Fitting a nanobody to a Pontibacter lipocalin

The starting design is a 125-residue nanobody that rests its CDR3 against a lipocalin family protein from Pontibacter, with CDR2 and part of the framework alongside. All structures and binding outcomes here are computational predictions, and none has been measured.

Target sequence: MKLTTIRSLLFALSILSFLTSCEKDEEDSELSRTELLTAETWNGDRILIGGQDAADYPGAANLVPDPKSLRITFNTDGTFTGQYTQNGQTIPASGNWELSEDEQTITGDFFGLASEAEIETLTTSNLNLTTTVQLPNFPFPLPAELRLVR

Starting nanobody: EVQLQASGGGFVQPGGSLRLSCAASGYLGDLPIVGWFRQAPGKEREFVSAILRRLGGRTYYADSVKGRFTISRDNSKNTVYLQMNSLRAEDTATYYCAPISIFASDPLKQPPDYWGQGTQVTVSS

Predicted complex (target, then binder):
Amino acid sequence: MKLTTIRSLLFALSILSFLTSCEKDEEDSELSRTELLTAETWNGDRILIGGQDAADYPGAANLVPDPKSLRITFNTDGTFTGQYTQNGQTIPASGNWELSEDEQTITGDFFGLASEAEIETLTTSNLNLTTTVQLPNFPFPLPAELRLVR
Amino acid sequence: EVQLQASGGGFVQPGGSLRLSCAASGYLGDLPIVGWFRQAPGKEREFVSAILRRLGGRTYYADSVKGRFTISRDNSKNTVYLQMNSLRAEDTATYYCAPISIFASDPLKQPPDYWGQGTQVTVSS
């Protein structure tokens, strides 16, 4: 029956066309911001206050944690664990975290420096947070940046 | 070492304007933060305004001057300015400009030679 032959040819051609035009172009399946945040522990790289890098100033150890000591793990259940070293002491932290509805802001505890930050950069390997900090005896709040890597 | 010298003070009636200048002895671009401060007789020194070199030249103002004062920086003239508008009697003070180090202990508790001589602004009716 000619209909069966045509169906077989069209099916074969359709499969071949599908294979040749269906590149395994997995559209860049973008991980959600939650999936990126929770994938693994973030390690500190840099802390900037008012545009000044703490690593360039020996006195920074009295005011901010050691930038390379920062560690934070965001869990999918909305908790976090972390730690940092300041003045030779390792300080553990834990609590809850939450993304804002527009997913541009995250709340939690960021190494004793802030409880809320904007996500400036979030990739598989980089997390840059911006916030405002009030240093003791300083006459105005300062912009701050936490740069984390993994 | 970069030193800063304030100038441009004077007498002005309430509602008037003045522009203060803060000239640097060295390269102004080596100072990440420059601030304006003021001290009235018998009062403690207080913060007025600051400008960062980075972050787009972000500016800061004390609440008492916000909307009336504008800080700016001109690196080609090696100078920071404070444009003071709508001046009030309570703005009467000696004005100082100084570098601000974030990682120093207390920017307001520096020794007298840190501040220089300043410039007097007197607002009187």
């Amino acid at each position: 029956m000619k209909l069966t032959t045509i169906r077989s040819l069209l099916f074969a051609l359709s499969i071949l066309s599908f294979l040749t035009s269906c590149e395994k172009d997995e559209e860049d399946s973008e991980l959600s911001r939650t999936e990126l945040l929770t994938a693994e522990t973030w390690n500190g790289d840099r802390i900037l206050i008012g545009g000044q890098d703490a690593a360039d100033y020996p006195g920074a150890a009295n005011l901010v944690p050691d930038p390379k000591s920062l560690r934070i793990t965001f869990n999918t259940d909305g908790t976090f664990t972390g730690q940092y070293t300041q003045n030779g002491q390792t300080i553990p932290a834990s609590g809850n975290w939450e993304l804002s509805e527009d997913e541009q802001t995250i709340t939690g505890d960021f190494f004793g420096l802030a409880s809320e930050a904007e996500i400036e950069t979030l990739t598989t390997s980089n997390l840059n947070l911006t916030t405002t900090v009030q240093l003791p005896n300083f006459p105005f709040p300062l912009p701050a940046e936490l740069r984390l890597v993994r | 070492e970069v030193q800063l010298q304030a100038s441009g003070g004077g007498f002005v009636q309430p509602g008037g304007s003045l522009r203060l200048s803060c000239a640097a002895s060295g390269y102004l671009g080596d100072l990440p933060i420059v601030g304006w401060f003021r001290q009235a007789p018998g009062k403690e020194r207080e913060f007025v305004s600051a400008i960062l070199r980075r972050l787009g030249g972000r500016t800061y103002y004390a609440d008492s001057v916000k909307g009336r004062f504008t800080i700016s920086r001109d690196n080609s003239k090696n100078t920071v300015y404070l444009q003071m508008n709508s001046l009030r009697a309570e703005d009467t003070a000696t004005y100082y400009c100084a570098p601000i180090s974030i990682f120093a202990s207390d920017p307001l508790k520096q020794p007298p030679d840190y501040w220089g001589q300043g410039t007097q602004v007197t607002v009187s009716s």

Numbering runs sequentially along each chain, with no antibody scheme. In CDR3, Ile102 and Phe103 cover a patch around the target's Ile49, Gln52 and Tyr57, while Ile100, Asp106 and Pro107 meet the target loop running from Asn137 to Phe140. The nanobody's Phe47, Ala50 and Tyr60 gather around target Phe140, CDR2 leans on target Pro143, and CDR1 touches target Gln52. Each variant is made from the reference, meaning the best design so far, and compared with it.

1. P32L replaces the CDR1 proline that rests on target Gln52. The calculation ranks it about the same, so the starting design remains the reference. Leucine keeps that contact and also reaches target Gly51, but the extra touch appears to count for little.

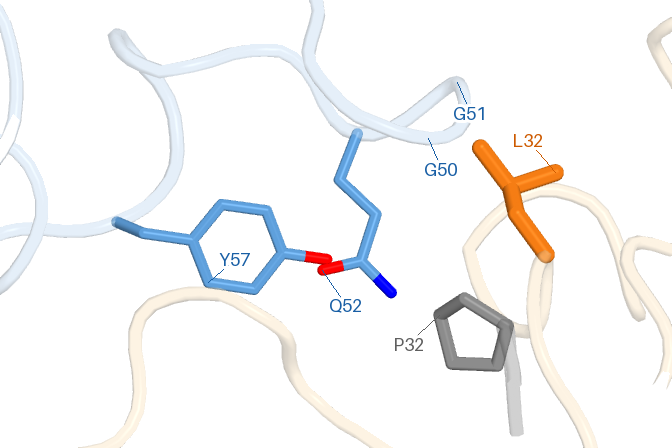
P32L near target Gly50, Gly51, Gln52 and Tyr57, with the old side chain in gray, the new one in orange and the target's residues in blue. The close-ups each come from a single predicted structure, whose polar contacts are dashed; the text goes by what most predictions agree on, which may be fewer bonds.

2. I102L/F103N changes two CDR3 neighbors. Both touch target Ile49 and Gln52; Ile102 also meets target Phe138 and Leu142, and Phe103 meets Ala54, Tyr57 and Ala60. The pair is favored and becomes the reference. Leu102 lies against target Ile49, Tyr57 and Phe138, Asn103 moves to target Pro58 and Gly59, and the nanobody's Ser105 gains a backbone hydrogen bond to target Asn137. Removing the ring may let leucine settle toward Tyr57, though neither mutation can be credited separately.

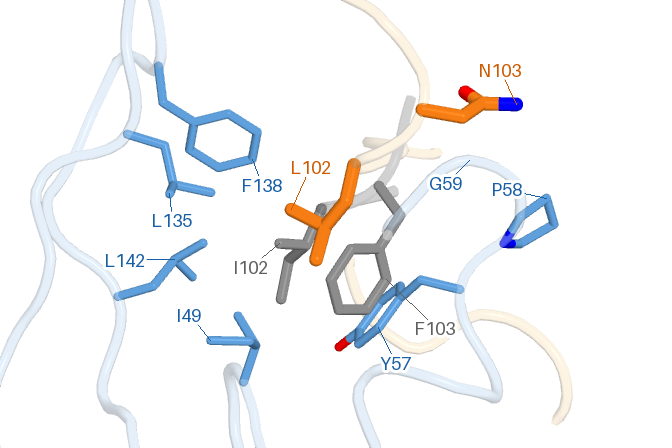
I102L/F103N with target Ile49, Tyr57, Pro58, Gly59 and Phe138.

3. S101R puts a long, charged side chain on a CDR3 position that only grazes target Phe138. This variant ranks lower and is dropped. Arginine finds no new partner, while the nanobody's Pro32, Leu55 and Asn103 lose contact with target Tyr57, Gly50 and Pro58, respectively. The added bulk probably unsettles the surrounding fit.

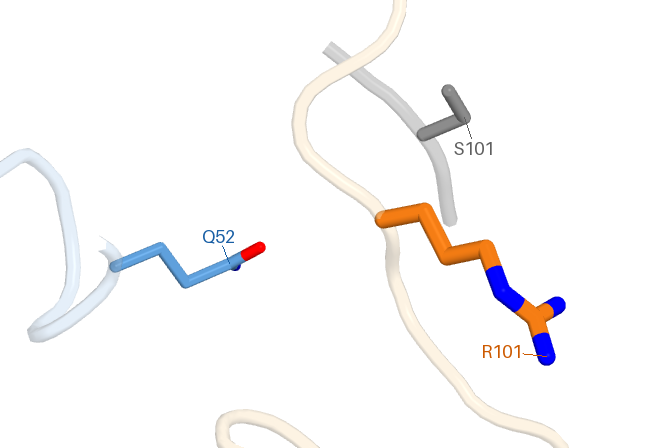
S101R beside target Gln52.

4. P32Y returns to the CDR1 proline, which now touches target Gln52 and Tyr57. The calculation favors the tyrosine, and it is carried forward. Tyr32 lies on target Gly51 and Gln52, and in CDR3 both Ile100 and Leu102 gain backbone hydrogen bonds to that glutamine, although Leu102 leaves target Phe138. Leucine at position 32 reached the same two residues without benefit, so the gain may come from the ring helping to seat Gln52 against CDR3.

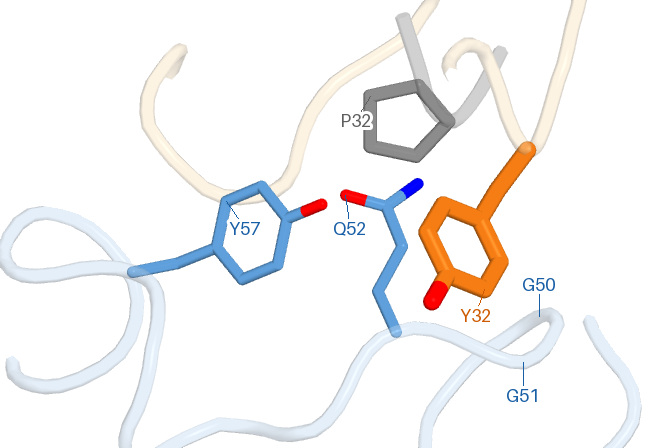
P32Y with target Gly50, Gly51, Gln52 and Tyr57.

5. N103Y replaces an asparagine that now sits against target Tyr57 and hydrogen-bonds to the backbone of target Gly59. It ranks far lower, and Asn103 stays. Tyrosine occupies much the same patch as the original phenylalanine and bonds to the backbone of target Ile49 and Gln52. However, the whole pose shifts, and the nanobody's Phe47, Ala50 and Ile100 lose contacts along target Phe138 to Phe140. A good local fit seems to come at the expense of the wider interface.

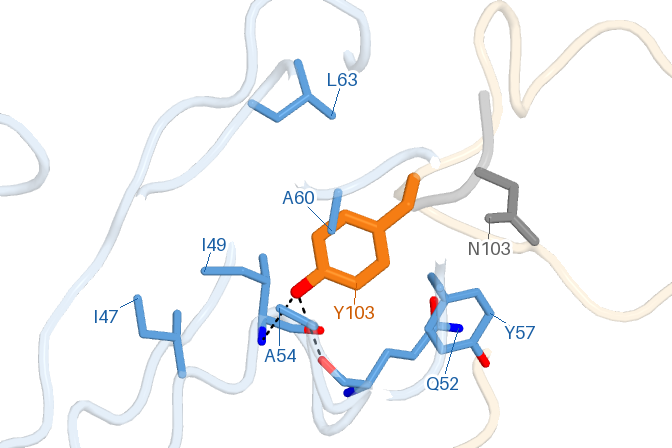
N103Y among target Ile49, Gln52, Ala54, Tyr57 and Ala60.

6. Y32R/L102M alters both CDR1 and CDR3. Tyr32 covers target Gly51 and Gln52, while Leu102 nestles among target Ile49, Gln52, Tyr57, Ala60 and Leu63, its backbone bonding to Gln52 and Ala60. The combination is strongly disfavored and set aside. Arg32 keeps only Gln52, and Met102 turns toward target Phe138 and Leu142, much like the starting isoleucine. The hydrogen bonds from positions 100, 102 and 103 disappear, a plausible cost for which either mutation could be responsible.

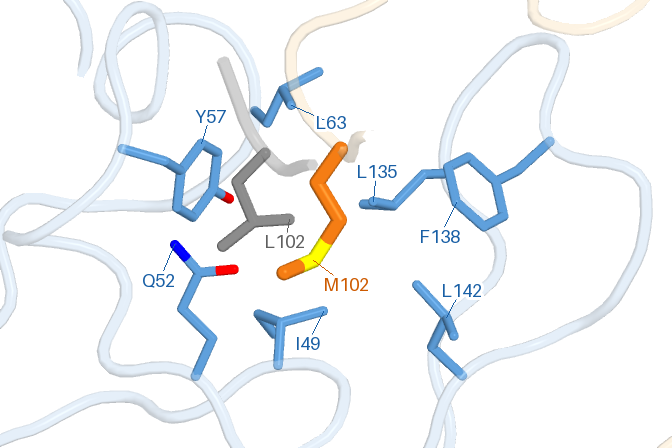
L102M with target Ile49, Gln52, Tyr57, Phe138 and Leu142.

7. R58V/P107M changes a CDR2 arginine that brushes target Pro143 and a CDR3 proline that rests on target Phe138. The result falls far below the reference. Neither new side chain holds a steady contact, and Ile100 and Leu102 lose their bonds to target Gln52. Proline's rigid ring may help shape CDR3, but its role cannot be separated from the arginine's.

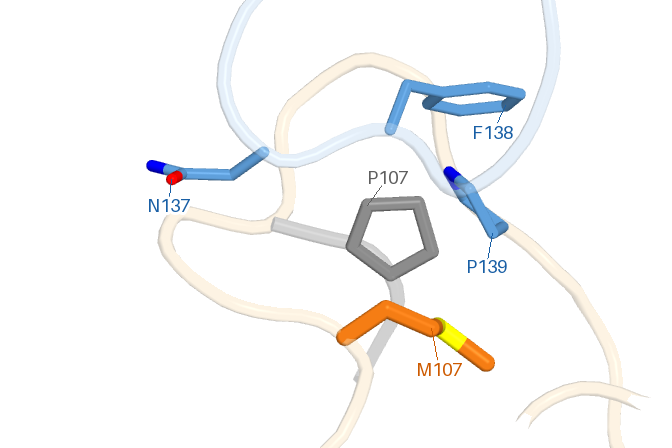
P107M near target Asn137, Phe138 and Pro139.

8. L102W enlarges the leucine lodged between target Ile49, Tyr57, Ala60 and Leu63. The calculation strongly disfavors it, so leucine is retained. Tryptophan spreads across more hydrophobic surface, including target Leu135, Phe138 and Leu142, and bonds to the backbone of target Ile49. Yet the backbone bonds from position 102 vanish, along with the hydrogen bonds from Ile100 and Asn103. Holding the loop in place appears to matter more than covering extra surface.

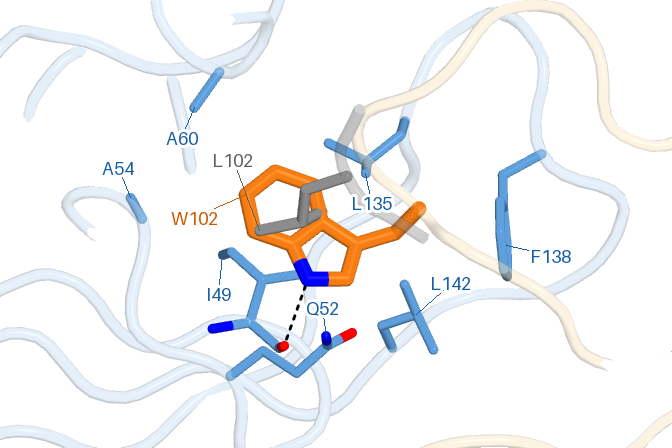
W102 from the L102W mutation, among target Ile49, Ala54, Ala60, Leu135, Phe138 and Leu142.

9. N103S shortens the side chain that touches target Tyr57 and bonds to the Gly59 backbone. This variant ranks much lower and is discarded. Serine bonds to the backbone of target Pro58 instead, and CDR3 loses its backbone bonds to target Gln52 and Ala60. With tyrosine also disfavored, asparagine's particular reach and amide group seem to suit this spot.

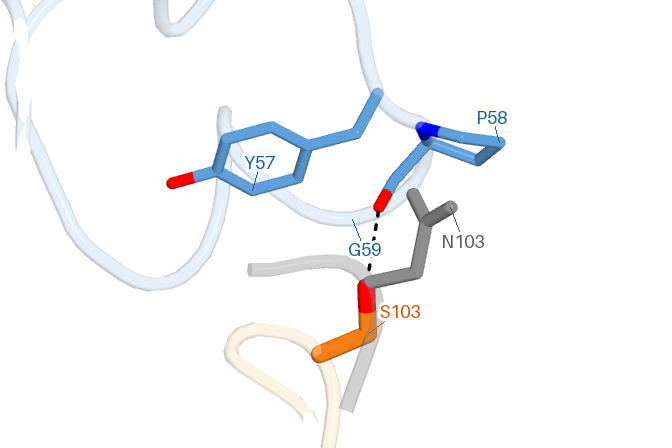
N103S beside target Tyr57, Pro58 and Gly59.

10. A50V/D106E enlarges CDR2's Ala50, which sits on target Phe140, and CDR3's Asp106, which sits on target Asn137. Together they are heavily disfavored, leaving the reference unchanged. Valine still meets Phe140, but glutamate hardly reaches Asn137. Further off, Tyr32 leaves target Gly51 and the CDR3 backbone bonds to target Gln52 break. Either larger side chain might be nudging the nanobody out of position.

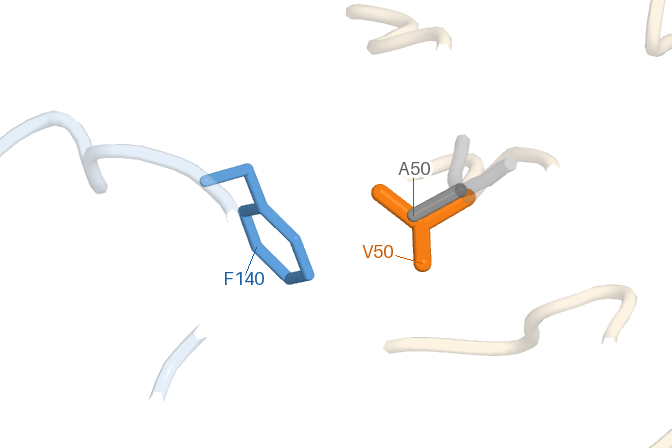
A50V against target Phe140.

11. Y32P/N103G removes the ring lying on target Gly51 and Gln52, and the amide that bonds to target Gly59. The variant ranks lower and is not kept. Pro32 returns to target Gln52 and Tyr57, Gly103 makes a backbone bond with target Pro58, and CDR2 gains contacts around target Gly51. The CDR3 bonds to Gln52 are lost, which fits a supporting role for Tyr32, though the glycine may contribute.

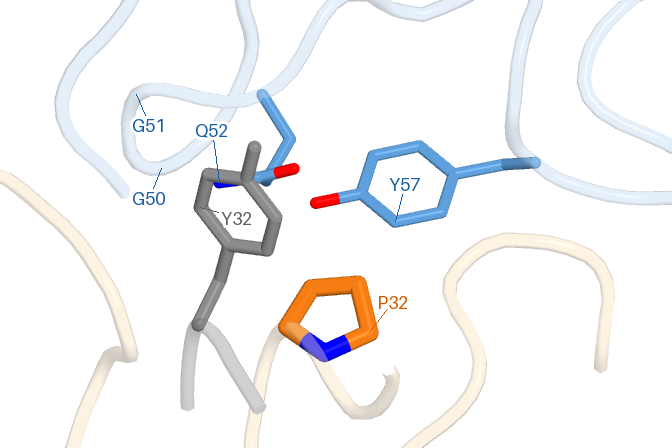
Y32P with target Gly50, Gly51, Gln52 and Tyr57.

12. L52F/D106H places rings at CDR2's Leu52, which touches target Pro143, and at Asp106, next to target Asn137. The calculation ranks the pair far lower, and both are dropped. Each keeps its partner, and Phe52 adds target Gly50. The local contacts do not explain the outcome, but Tyr32 again leaves target Gly51 and CDR3 loses its backbone bonds to target Gln52.

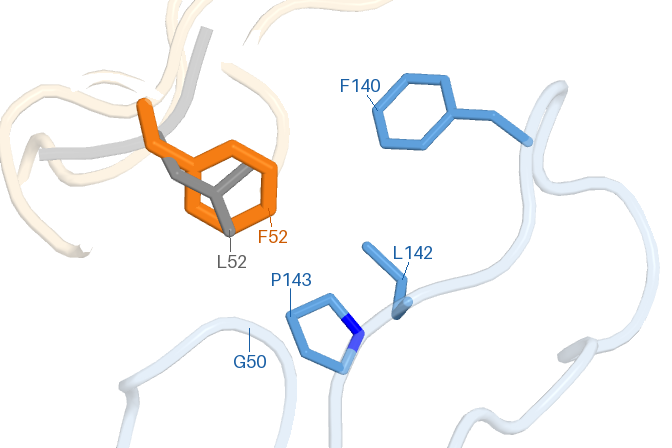
L52F near target Gly50, Phe140, Leu142 and Pro143.

13. L55Y replaces a CDR2 leucine that only skims target Gly50, Gly51 and Pro143. It ranks far higher and becomes the reference. Tyrosine packs against all three and against target Glu145, hydrogen-bonding to both Glu145 and the Gly51 backbone. The nanobody's Arg54 also gains a salt bridge to Glu145, despite coming near the like charge of target Arg147. Glycines leave backbone exposed, which probably suits a flat ring that carries a hydrogen-bonding group.

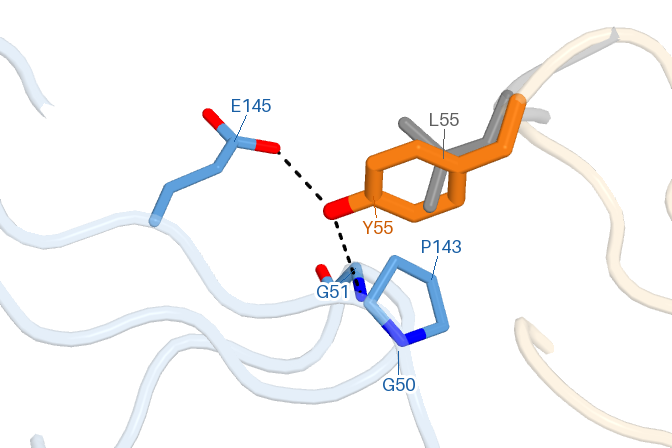
L55Y with target Gly50, Gly51, Pro143 and Glu145.

14. Y55K exchanges that tyrosine, spanning target Gly50, Gly51, Pro143 and Glu145, for a positively charged chain. Lysine is strongly disfavored, so Tyr55 stays. Despite the nearby glutamate, it makes no lasting contact, and both the Arg54 salt bridge and Ile100's bond to target Gln52 are lost. Opposite charge alone seems a poor substitute for the ring's packing and hydrogen bonds.

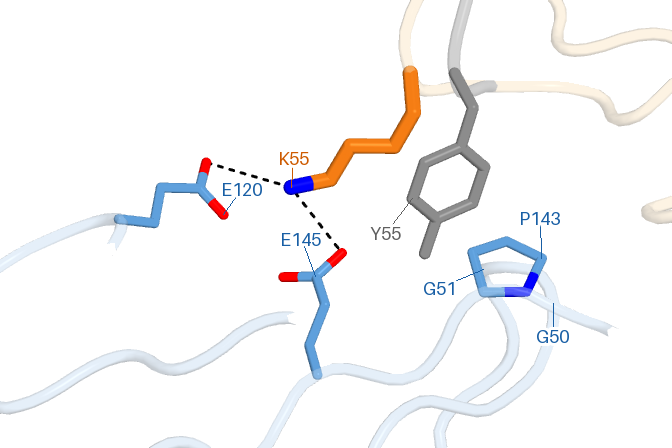
Y55K near target Gly50, Gly51, Pro143 and Glu145.

15. Y55L/I100V restores the CDR2 leucine and trims Ile100, which touches target Phe138 and Phe140 and bonds through its backbone to target Gln52. This variant ranks well below the reference, by a large margin. Leu55 covers target Gly50, Gly51 and Pro143 without hydrogen bonds, the Arg54 salt bridge goes, and Val100 keeps only Phe138. Giving up tyrosine probably explains much of the drop, and valine's share is unknown.

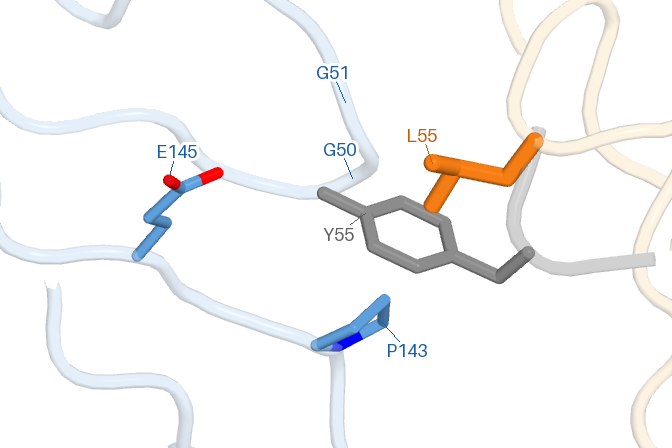
Y55L with target Gly50, Gly51, Pro143 and Glu145.

The best design overall is variant 13, carrying P32Y/L55Y/I102L/F103N. It ranks far above the start, and its interface is predicted with confidence.

Final nanobody: EVQLQASGGGFVQPGGSLRLSCAASGYLGDLYIVGWFRQAPGKEREFVSAILRRYGGRTYYADSVKGRFTISRDNSKNTVYLQMNSLRAEDTATYYCAPISLNASDPLKQPPDYWGQGTQVTVSS

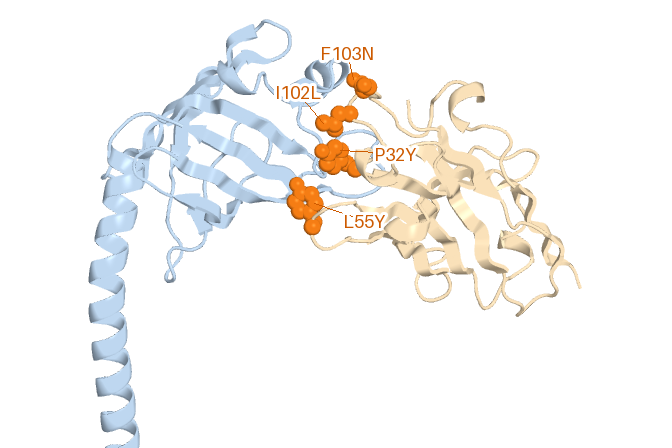
The final complex, with the target in pale blue, the nanobody in pale orange and the side chains that differ from the start as orange spheres.

The predictions favor a binder that grips the target's Gly50 to Gln52 loop with a tyrosine from each of two CDRs. Tyr32 lies on target Gly51 and Gln52, while Tyr55 links the glycines to target Pro143 and Glu145, with Arg54 supplying a salt bridge. In CDR3, they favor a medium-sized hydrophobic leucine at 102, among target Ile49, Tyr57, Ala60 and Leu63, and an asparagine at 103 that reaches the target's Gly59 backbone. The nanobody's Phe47, Ala50, Tyr60, Ile100 and Pro107 provide largely nonpolar cover for target Phe138 to Phe140, though their individual importance is untested.

The calculation disfavors arginine at 101, tryptophan at 102, tyrosine or serine at 103, and lysine at 55. Most disfavored variants made after Tyr32 arrives lose a CDR3 backbone bond to target Gln52, so added bulk or new contacts that disturb those bonds are best avoided.